# Tuning a minibinder against a flavin reductase domain protein

The target, a bacterial FMN-binding flavin reductase domain protein: MLRSRNSGECVINLPTTRLTDTVVRIGNTSGAEIDKFAEFGLTSEQGEKVDAPLIDECHANFECRLHDDALVDKYNFFIFEVVKAHVAPSPKHPETLHYTGDGVFMVSGKIISRRSLFRPDML

The starting design, a 93-residue minibinder: GRRRRRSFDAEELLRIMLGDGDDDDDEDRERAKRAMRELAMQAMRNPEARRIVRKRFKPSKEDLMASSNDGNVDVMFAVKGGKVKVLVRQPKR

A model of the two together, with the target as the first chain:
């Protein structure tokens, strides 16, 4: 998850596996991620509902406003209202990254079929 | 190329979360559902964080769309007060 933010508003960006190395490199830096976009070859567009950039190379973008900050100081837990979403027209089944610690990622989104093994009435 | 994306405003997202779609645009809605599920899969869930959110946020069962992950980061989509929320926990560095 790549979060670009400005003053209580943010965009949550969903990268695919195409951005794996870039996500790692951004995570190695400190400070606001939005300031790093050009350094990593990323392209941004201004959000439609929030004053924060959308990352074009990500599969999806969620424009958010902070709704409740009561849990941030103690638990680093953010509650956002989602005011707009943008989703790329392809791929239909994006493959995404889920960091599991220790430099290891789980990949999600691959579709496999075993349709021929099912009884027709069980489909 | 920077292709035009399909955009969903707050009312459309609410309908997607509630399953209230009665039009023929199933592919667009499925793409949005899929993106939300994949975003929720990017984070690892923490049972303690889940308990704290339930205690303070007090969501009803109808207010939640969640994916389950083990780990230090939770992402959960929910409906509360007629609005779509996303709840994010990130570990402090």
């Amino acid at each position: 998850m790549l979060r670009s933010r400005n003053s209580g508003e943010c965009v949550i960006n969903l990268p695919t596996t195409r951005l794996t190395d870039t996500v790692v490199r951004i995570g190695n830096t400190s400070g606001a991620e939005i300031d790093k976009f050009a350094e990593f070859g990323l392209t941004s567009e201004q959000g439609e509902k929030v004053d924060a950039p959308l990352i074009d190379e990500c599969h999806a973008n969620f424009e958010c406003r902070l709704h409740d900050d009561a849990l941030v100081d103690k638990y680093n837990f953010f509650i956002f209202e989602v005011v707009k979403a943008h989703v790329a027209p392809s791929p239909k089944h994006p493959e995404t990254l889920h960091y599991t610690g220790d430099g290891v990622f789980m990949v999600s989104g691959k579709i496999i079929s075993r349709r021929s093994l099912f009884r027709p009435d069980m489909l | 190329g920077r292709r035009r994306r399909r955009s969903f405003d707050a009312e459309e997202l609410l309908r997607i979360m509630l399953g209230d779609g009665d039009d023929d645009d199933d592919e667009d809605r499925e793409r949005a559902k899929r993106a939300m599920r994949e975003l929720a899969m990017q984070a690892m869930r923490n049972p303690e964080a889940r308990r704290i959110v339930r205690k303070r946020f007090k969501p009803s069962k109808e207010d939640l769309m969640a994916s389950s992950n083990d780990g230090n980061v939770d992402v959960m989509f929910a409906v509360k007060g007629g609005k779509v929320k996303v709840l994010v926990r990130q570990p402090k560095r």

The site is built mostly from β-strands. The binder's first and third strands pair with the target's backbone between N76 and V87, while its second helix lies across target L14, F62, T96, H98 and S108. All structures and binding changes here are computed predictions, not laboratory observations.

Each round alters the working design, meaning the best so far, and is compared with it.

## Round 1: V84→A, R89→L, R93→F

Q: Do V84→A, R89→L and R93→F make a better binder?

A: No, a worse one is predicted. Binder position 84 loses its backbone hydrogen bond and close fit with target V82. Position 89 still meets target F77, and 93 stays free. The loosened strand is a plausible cause, though no change is isolated.

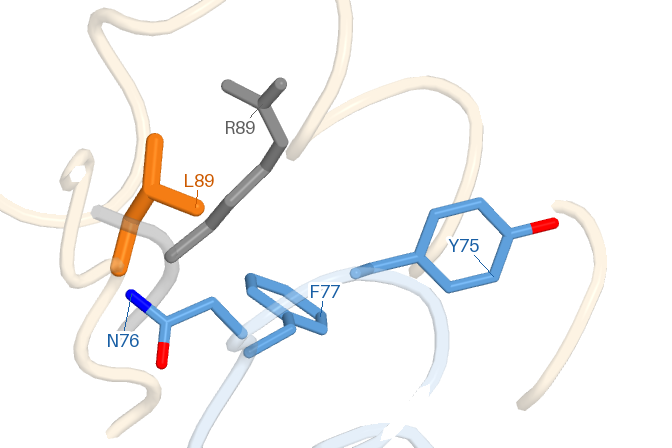
R89→L near target Y75, N76 and F77, with the old side chain gray, the new one orange and target residues blue. These views use one predicted model apiece and draw its polar contacts as dashes; the text goes by what most predictions agree on, which may be fewer bonds.

## Round 2: R31→Y

Q: Does the R31→Y variant bind more or less avidly than the working design?

A: Less avidly, by prediction. Arginine only grazes the target, whereas tyrosine hydrogen-bonds to the backbone of target P89 and touches K92. However, binder R34, L39 and M41 each lose a contact, suggesting that the ring unsettles their helix.

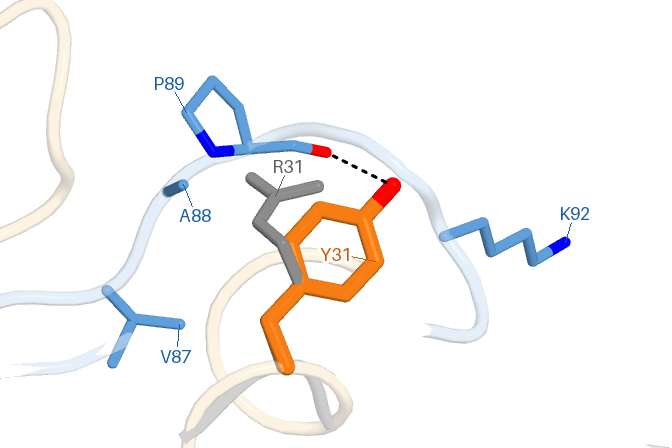
R31→Y beside target V87, A88, P89 and K92.

## Round 3: F8→T

Q: Is F8→T affinity-enhancing, affinity-reducing or neutral?

A: Strongly affinity-reducing, as modelled. Binder F8 pairs its backbone with target A85 and rests against V87. With threonine, no reliable bound structure emerges. Perhaps a small polar side chain buries too little surface to anchor this strand.

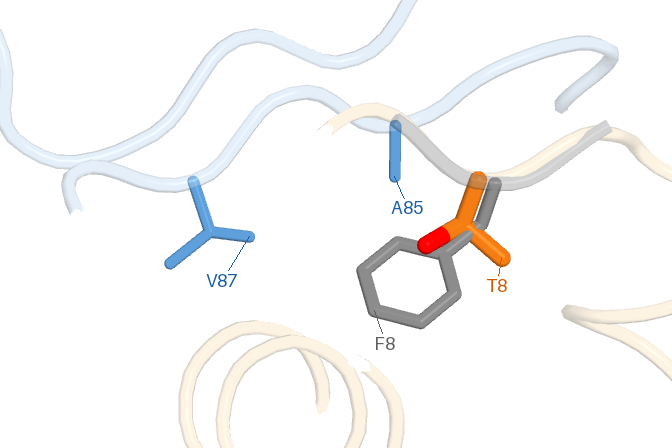
F8→T with target A85 and V87.

## Round 4: R5→F

Q: Should we expect R5→F to boost binding?

A: Yes, a boost is predicted. Arginine hydrogen-bonds to the backbone of target D56, C58 and H59. Phenylalanine gives that up, keeps target V87 and A88, and adds H86. An aromatic ring may suit this patch because it covers surface without burying a charge. The working design takes F5.

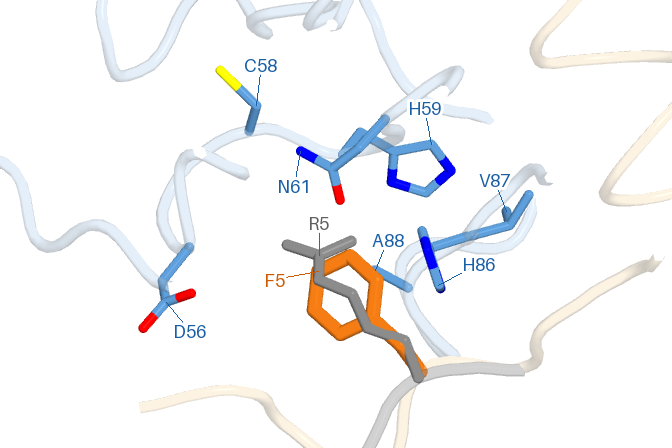
R5→F among target D56, C58, H59, H86, V87 and A88.

## Round 5: A40→S, M41→A, K83→R

Q: Do A40→S, M41→A and K83→R improve the binder?

A: Yes, the prediction improves. Binder position 40 stays off the target, while 41 keeps target H98 but lets go of M106. Binder R83 preserves the salt bridge to target E81, and binder K85 now forms one too. Better charge pairing may help, but the credit cannot be divided. All three changes carry forward.

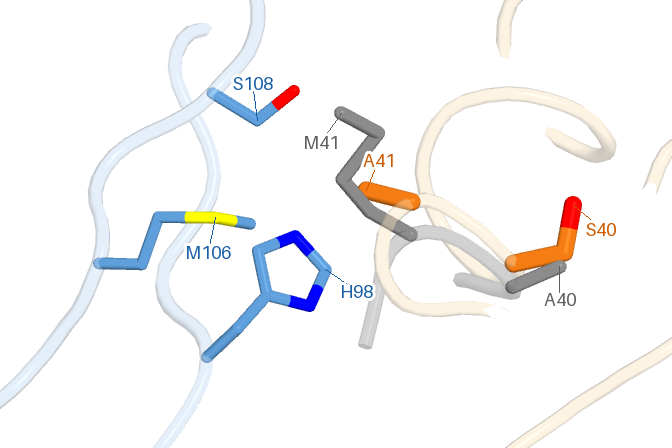
M41→A and A40→S with target H98, M106 and S108.

## Round 6: Q42→A, I52→L, R89→L

Q: With Q42→A, I52→L and R89→L, is binding tighter or looser?

A: About equal, as computed. Binder position 42 largely withdraws from target H98 and M106, position 52 trades target L71 for F77, and position 89 keeps F77. These shifts may be minor or may cancel. The working design stands.

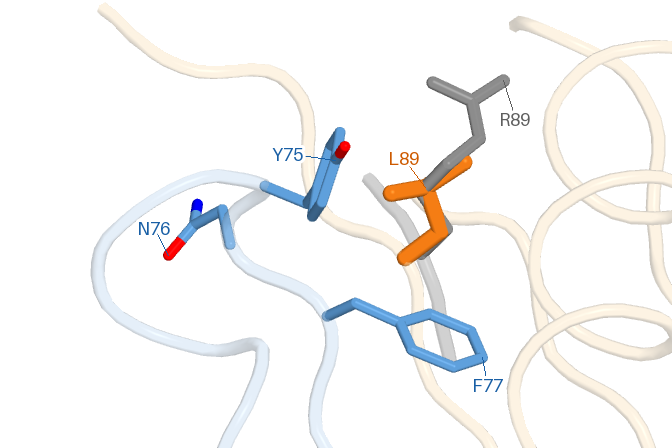
R89→L alongside target Y75, N76 and F77.

## Round 7: R6→Q, A10→I, E27→P

Q: How should we classify the effect of R6→Q, A10→I and E27→P on affinity?

A: As a large predicted reduction. Binder position 6 keeps its backbone bond to target V87, but position 10 loses its own to target V83. Branched isoleucine may crowd that pairing. Proline at 27, though off the interface, could also distort the binder's second helix.

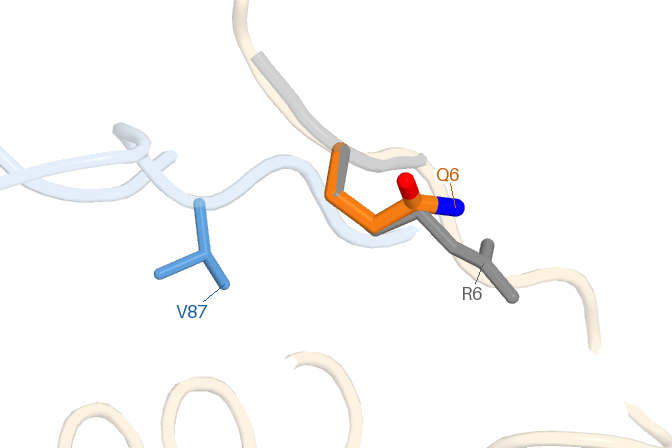
R6→Q next to target V87.

## Round 8: A10→Q, N72→L, L87→S

Q: Should A10→Q, N72→L and L87→S strengthen binding?

A: No, expect a decline. Binder Q10 gains a hydrogen bond to target E81 but loses the backbone bond to V83. Binder L72 settles against target Y99 and T100, and binder S87 retains target F77. Both larger residues at 10 coincide with the same broken pairing, although neither is tested alone.

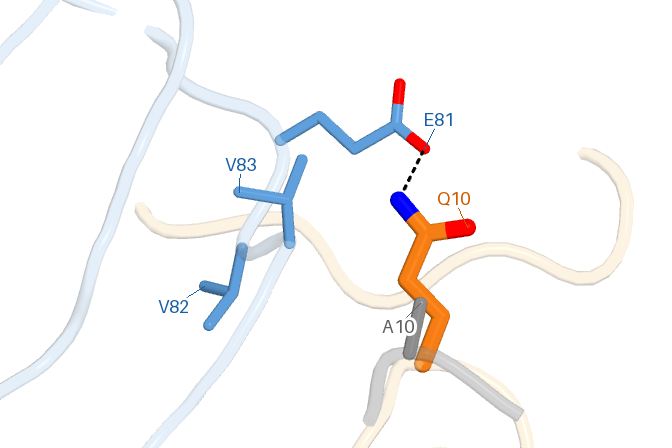
A10→Q with target E81, V82 and V83.

## Round 9: Q42→A

Q: Does Q42→A alone make a better binder?

A: No, it is predicted to be much the same. Alanine keeps target H98 and drops M106, so glutamine's extra reach seems dispensable. The working design retains Q42.

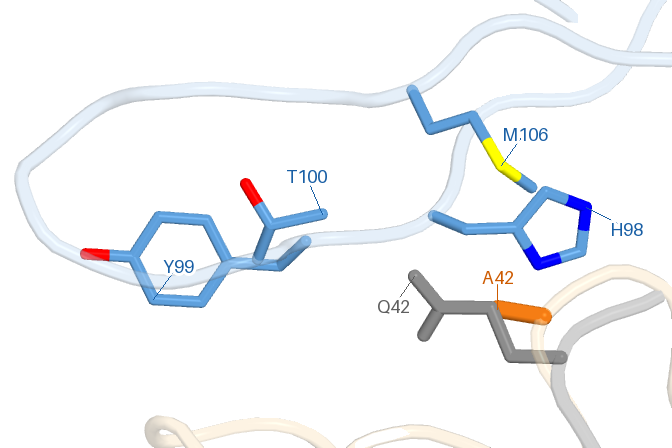
Q42→A near target H98, Y99, T100 and M106.

## Round 10: F8→Q, E38→D, L39→V

Q: Does a variant with F8→Q, E38→D and L39→V bind more or less avidly?

A: Far less avidly, by prediction, and its placement is too uncertain to read contacts from. In the working design, binder E38 hydrogen-bonds to target T96 and S108, and binder L39 nestles among target I12, L14 and F62. Shorter replacements may not reach, but round 3 suggests that losing F8 could be enough.

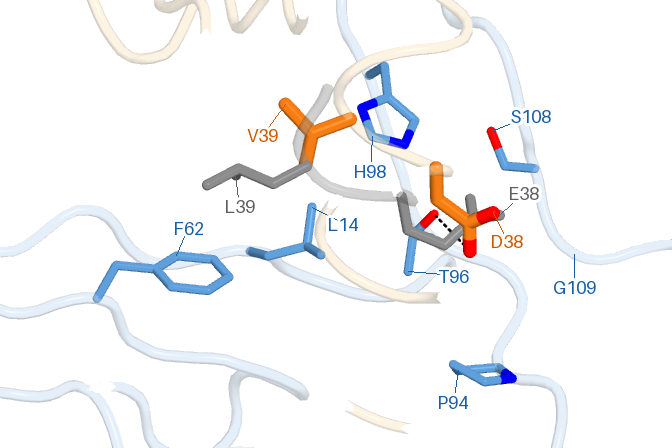
E38→D and L39→V with target L14, F62, T96, H98 and S108.

## Round 11: R31→L

Q: Does R31→L count as enhancing, reducing or neutral for affinity?

A: Reducing, as modelled. Leucine keeps target P89 and adds V87, but binder R2, R4 and R34 lose packing against target D56, P89 and H93, respectively. Those losses may outweigh the local gain in this design.

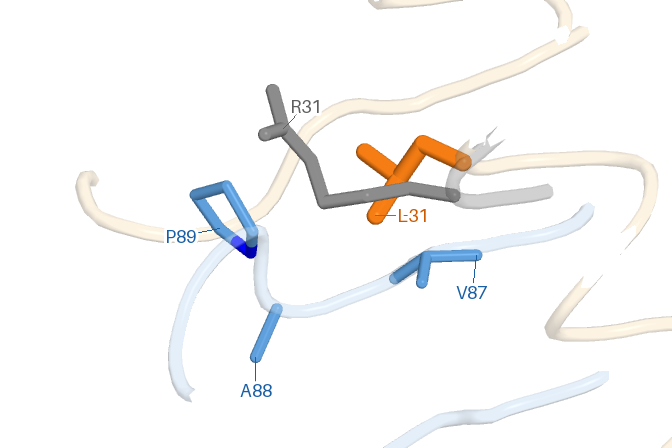
R31→L beside target V87, A88 and P89.

## Round 12: A32→Q

Q: Is A32→Q likely to boost binding?

A: No, expect little change. Glutamine leans on target V87, which alanine only brushes, while binder F8 and A35 lose that same residue. This looks like an even exchange, and A32 stays.

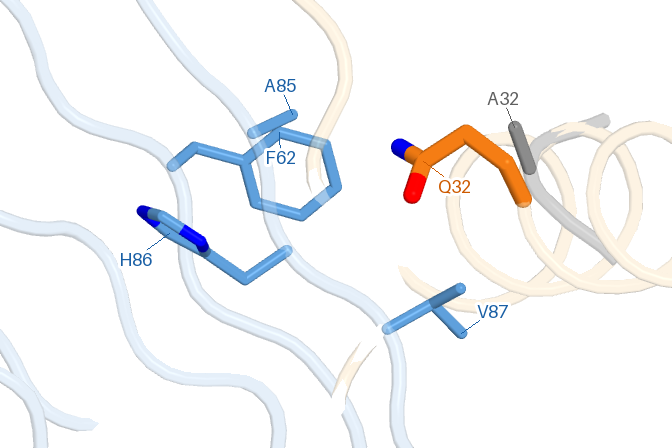
A32→Q with target F62, A85, H86 and V87.

## Round 13: R4→H

Q: Does R4→H improve the binder?

A: No, the prediction is about the same. Either side chain lies against target P89, so this contact apparently does not need arginine. R4 stays.

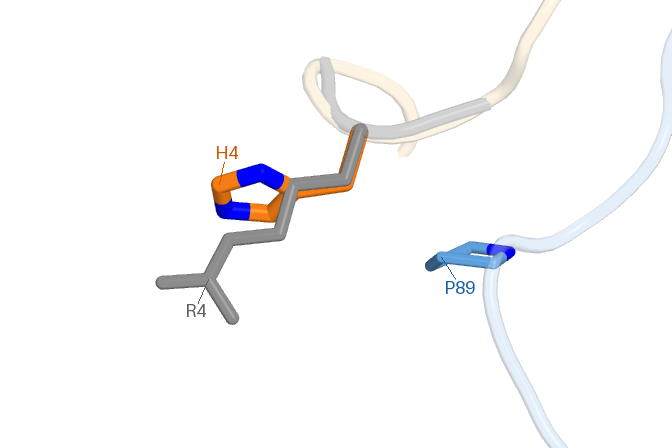
R4→H next to target P89.

## Round 14: F5→R, E48→R, V86→A

Q: Do F5→R, E48→R and V86→A tighten or loosen binding?

A: They are predicted to loosen it. Binder R5 regains its hydrogen bonds but leaves target H86, and binder R48 loses target Y75. Binder A86 keeps its backbone bond to target F80 while shedding packing with F80 and V82. Undoing round 4 probably contributes.

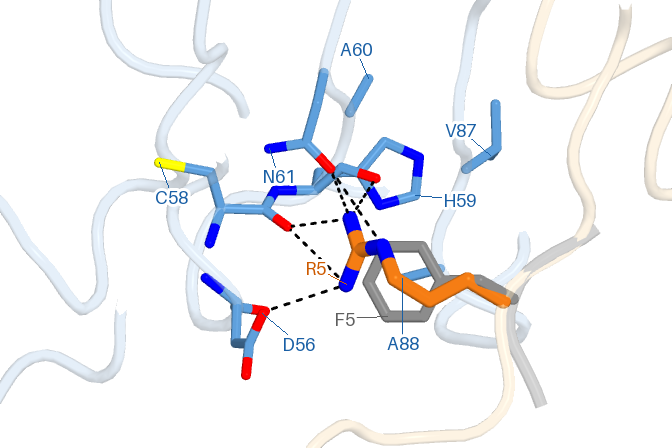
F5→R among target D56, C58, H59, N61, V87 and A88.

## Round 15: R31→L, N72→A, V86→A

Q: Is the combination of R31→L, N72→A and V86→A affinity-enhancing, affinity-reducing or neutral?

A: Affinity-enhancing, as computed. Binder L31 adds target V87 to its P89 contact, binder A72 sits against target T100, which asparagine only skims, and binder A86 keeps just its backbone bond. Elsewhere, binder L64 gains target L71 and Y75, and binder I52 gains target F77.

The smaller side chains may let the binder settle onto that hydrophobic patch. R31→L fares worse alone, so context evidently matters. All three changes join the working design.

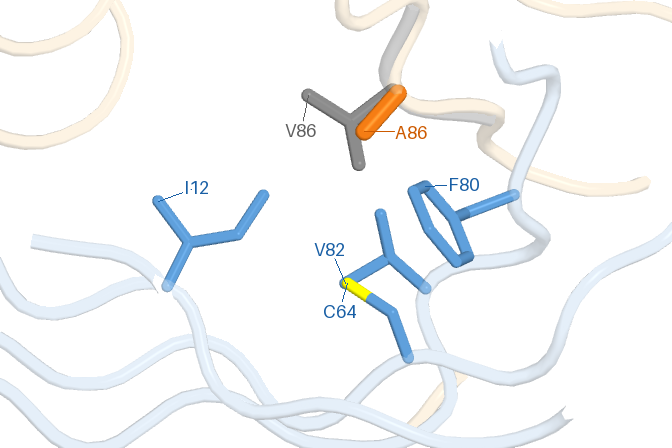
V86→A with target I12, C64, F80 and V82.

## Round 16: L64→F

Q: Should we expect stronger binding from L64→F?

A: No, a decline is predicted. Leucine fits against target L71, Y75 and F77, while phenylalanine finds no lasting contact. The larger, rigid ring probably has the wrong shape for this spot.

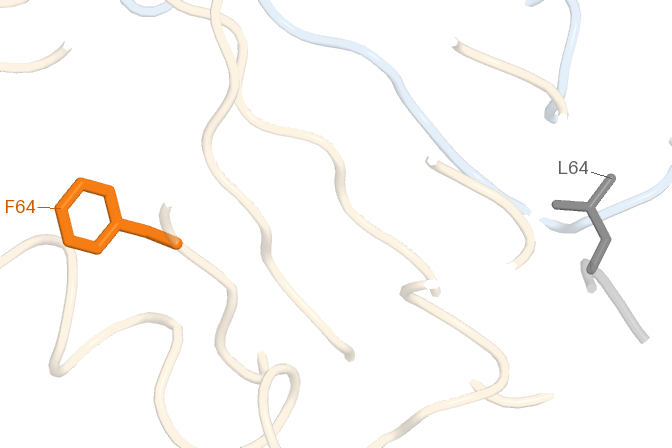
L64→F, with the old binder laid onto the new pose and no target residue close enough to draw.

## Round 17: R6→K, E38→R, V84→T

Q: Do R6→K, E38→R and V84→T make a better binder?

A: No, a worse one, by prediction. Binder K6 and T84 preserve their backbone pairing. Binder R38 still bonds to target S108 and reaches G109 and I111, but loses glutamate's hydrogen bonds to target T96 and H98. That loss may matter, as may placing polar threonine against target V82.

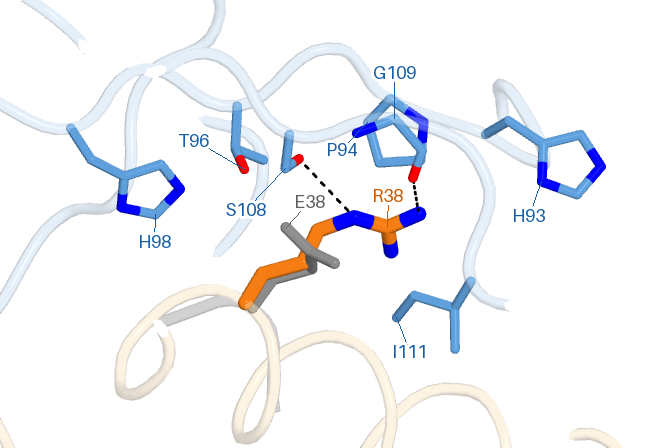
E38→R among target P94, T96, H98, S108, G109 and I111.

## The resulting design

The best design comes from round 15 and is predicted to bind far better than the start. It carries R5→F, R31→L, A40→S, M41→A, N72→A, K83→R and V86→A.

Its sequence: GRRRFRSFDAEELLRIMLGDGDDDDDEDRELAKRAMRELSAQAMRNPEARRIVRKRFKPSKEDLMASSNDGAVDVMFAVKGGRVKALVRQPKR

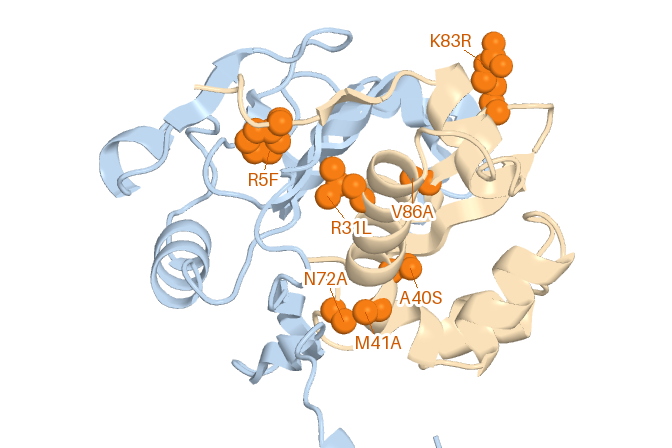
The whole final complex, with the target pale blue, the binder pale orange and side chains that differ from the start as orange spheres.

## What this target wants

The predictions favor intact backbone pairing: binder positions 6, 8 and 10 with target V87, A85 and V83, and binder 84, 86, 88 and 90 with target V82, F80, F78 and N76.

Around that framework, they favor well-fitted hydrophobic side chains. The clearest cases are phenylalanine at binder 5 and 8, near target V87, and leucine at binder 64, against target L71, Y75 and F77. Grouped changes give softer support to a small A10, nonpolar L39 and V84, hydrogen-bonding E38, and positive charge facing target E81. Binder positions 4, 32 and 42 tolerate the replacements tried.

The predictions disfavor polar residues at binder 8, tyrosine at 31, phenylalanine at 64 and, less certainly, bulk at 10. Leucine at 31 is favored only in combination, so weigh any new contact against what shifts across the rest of the interface.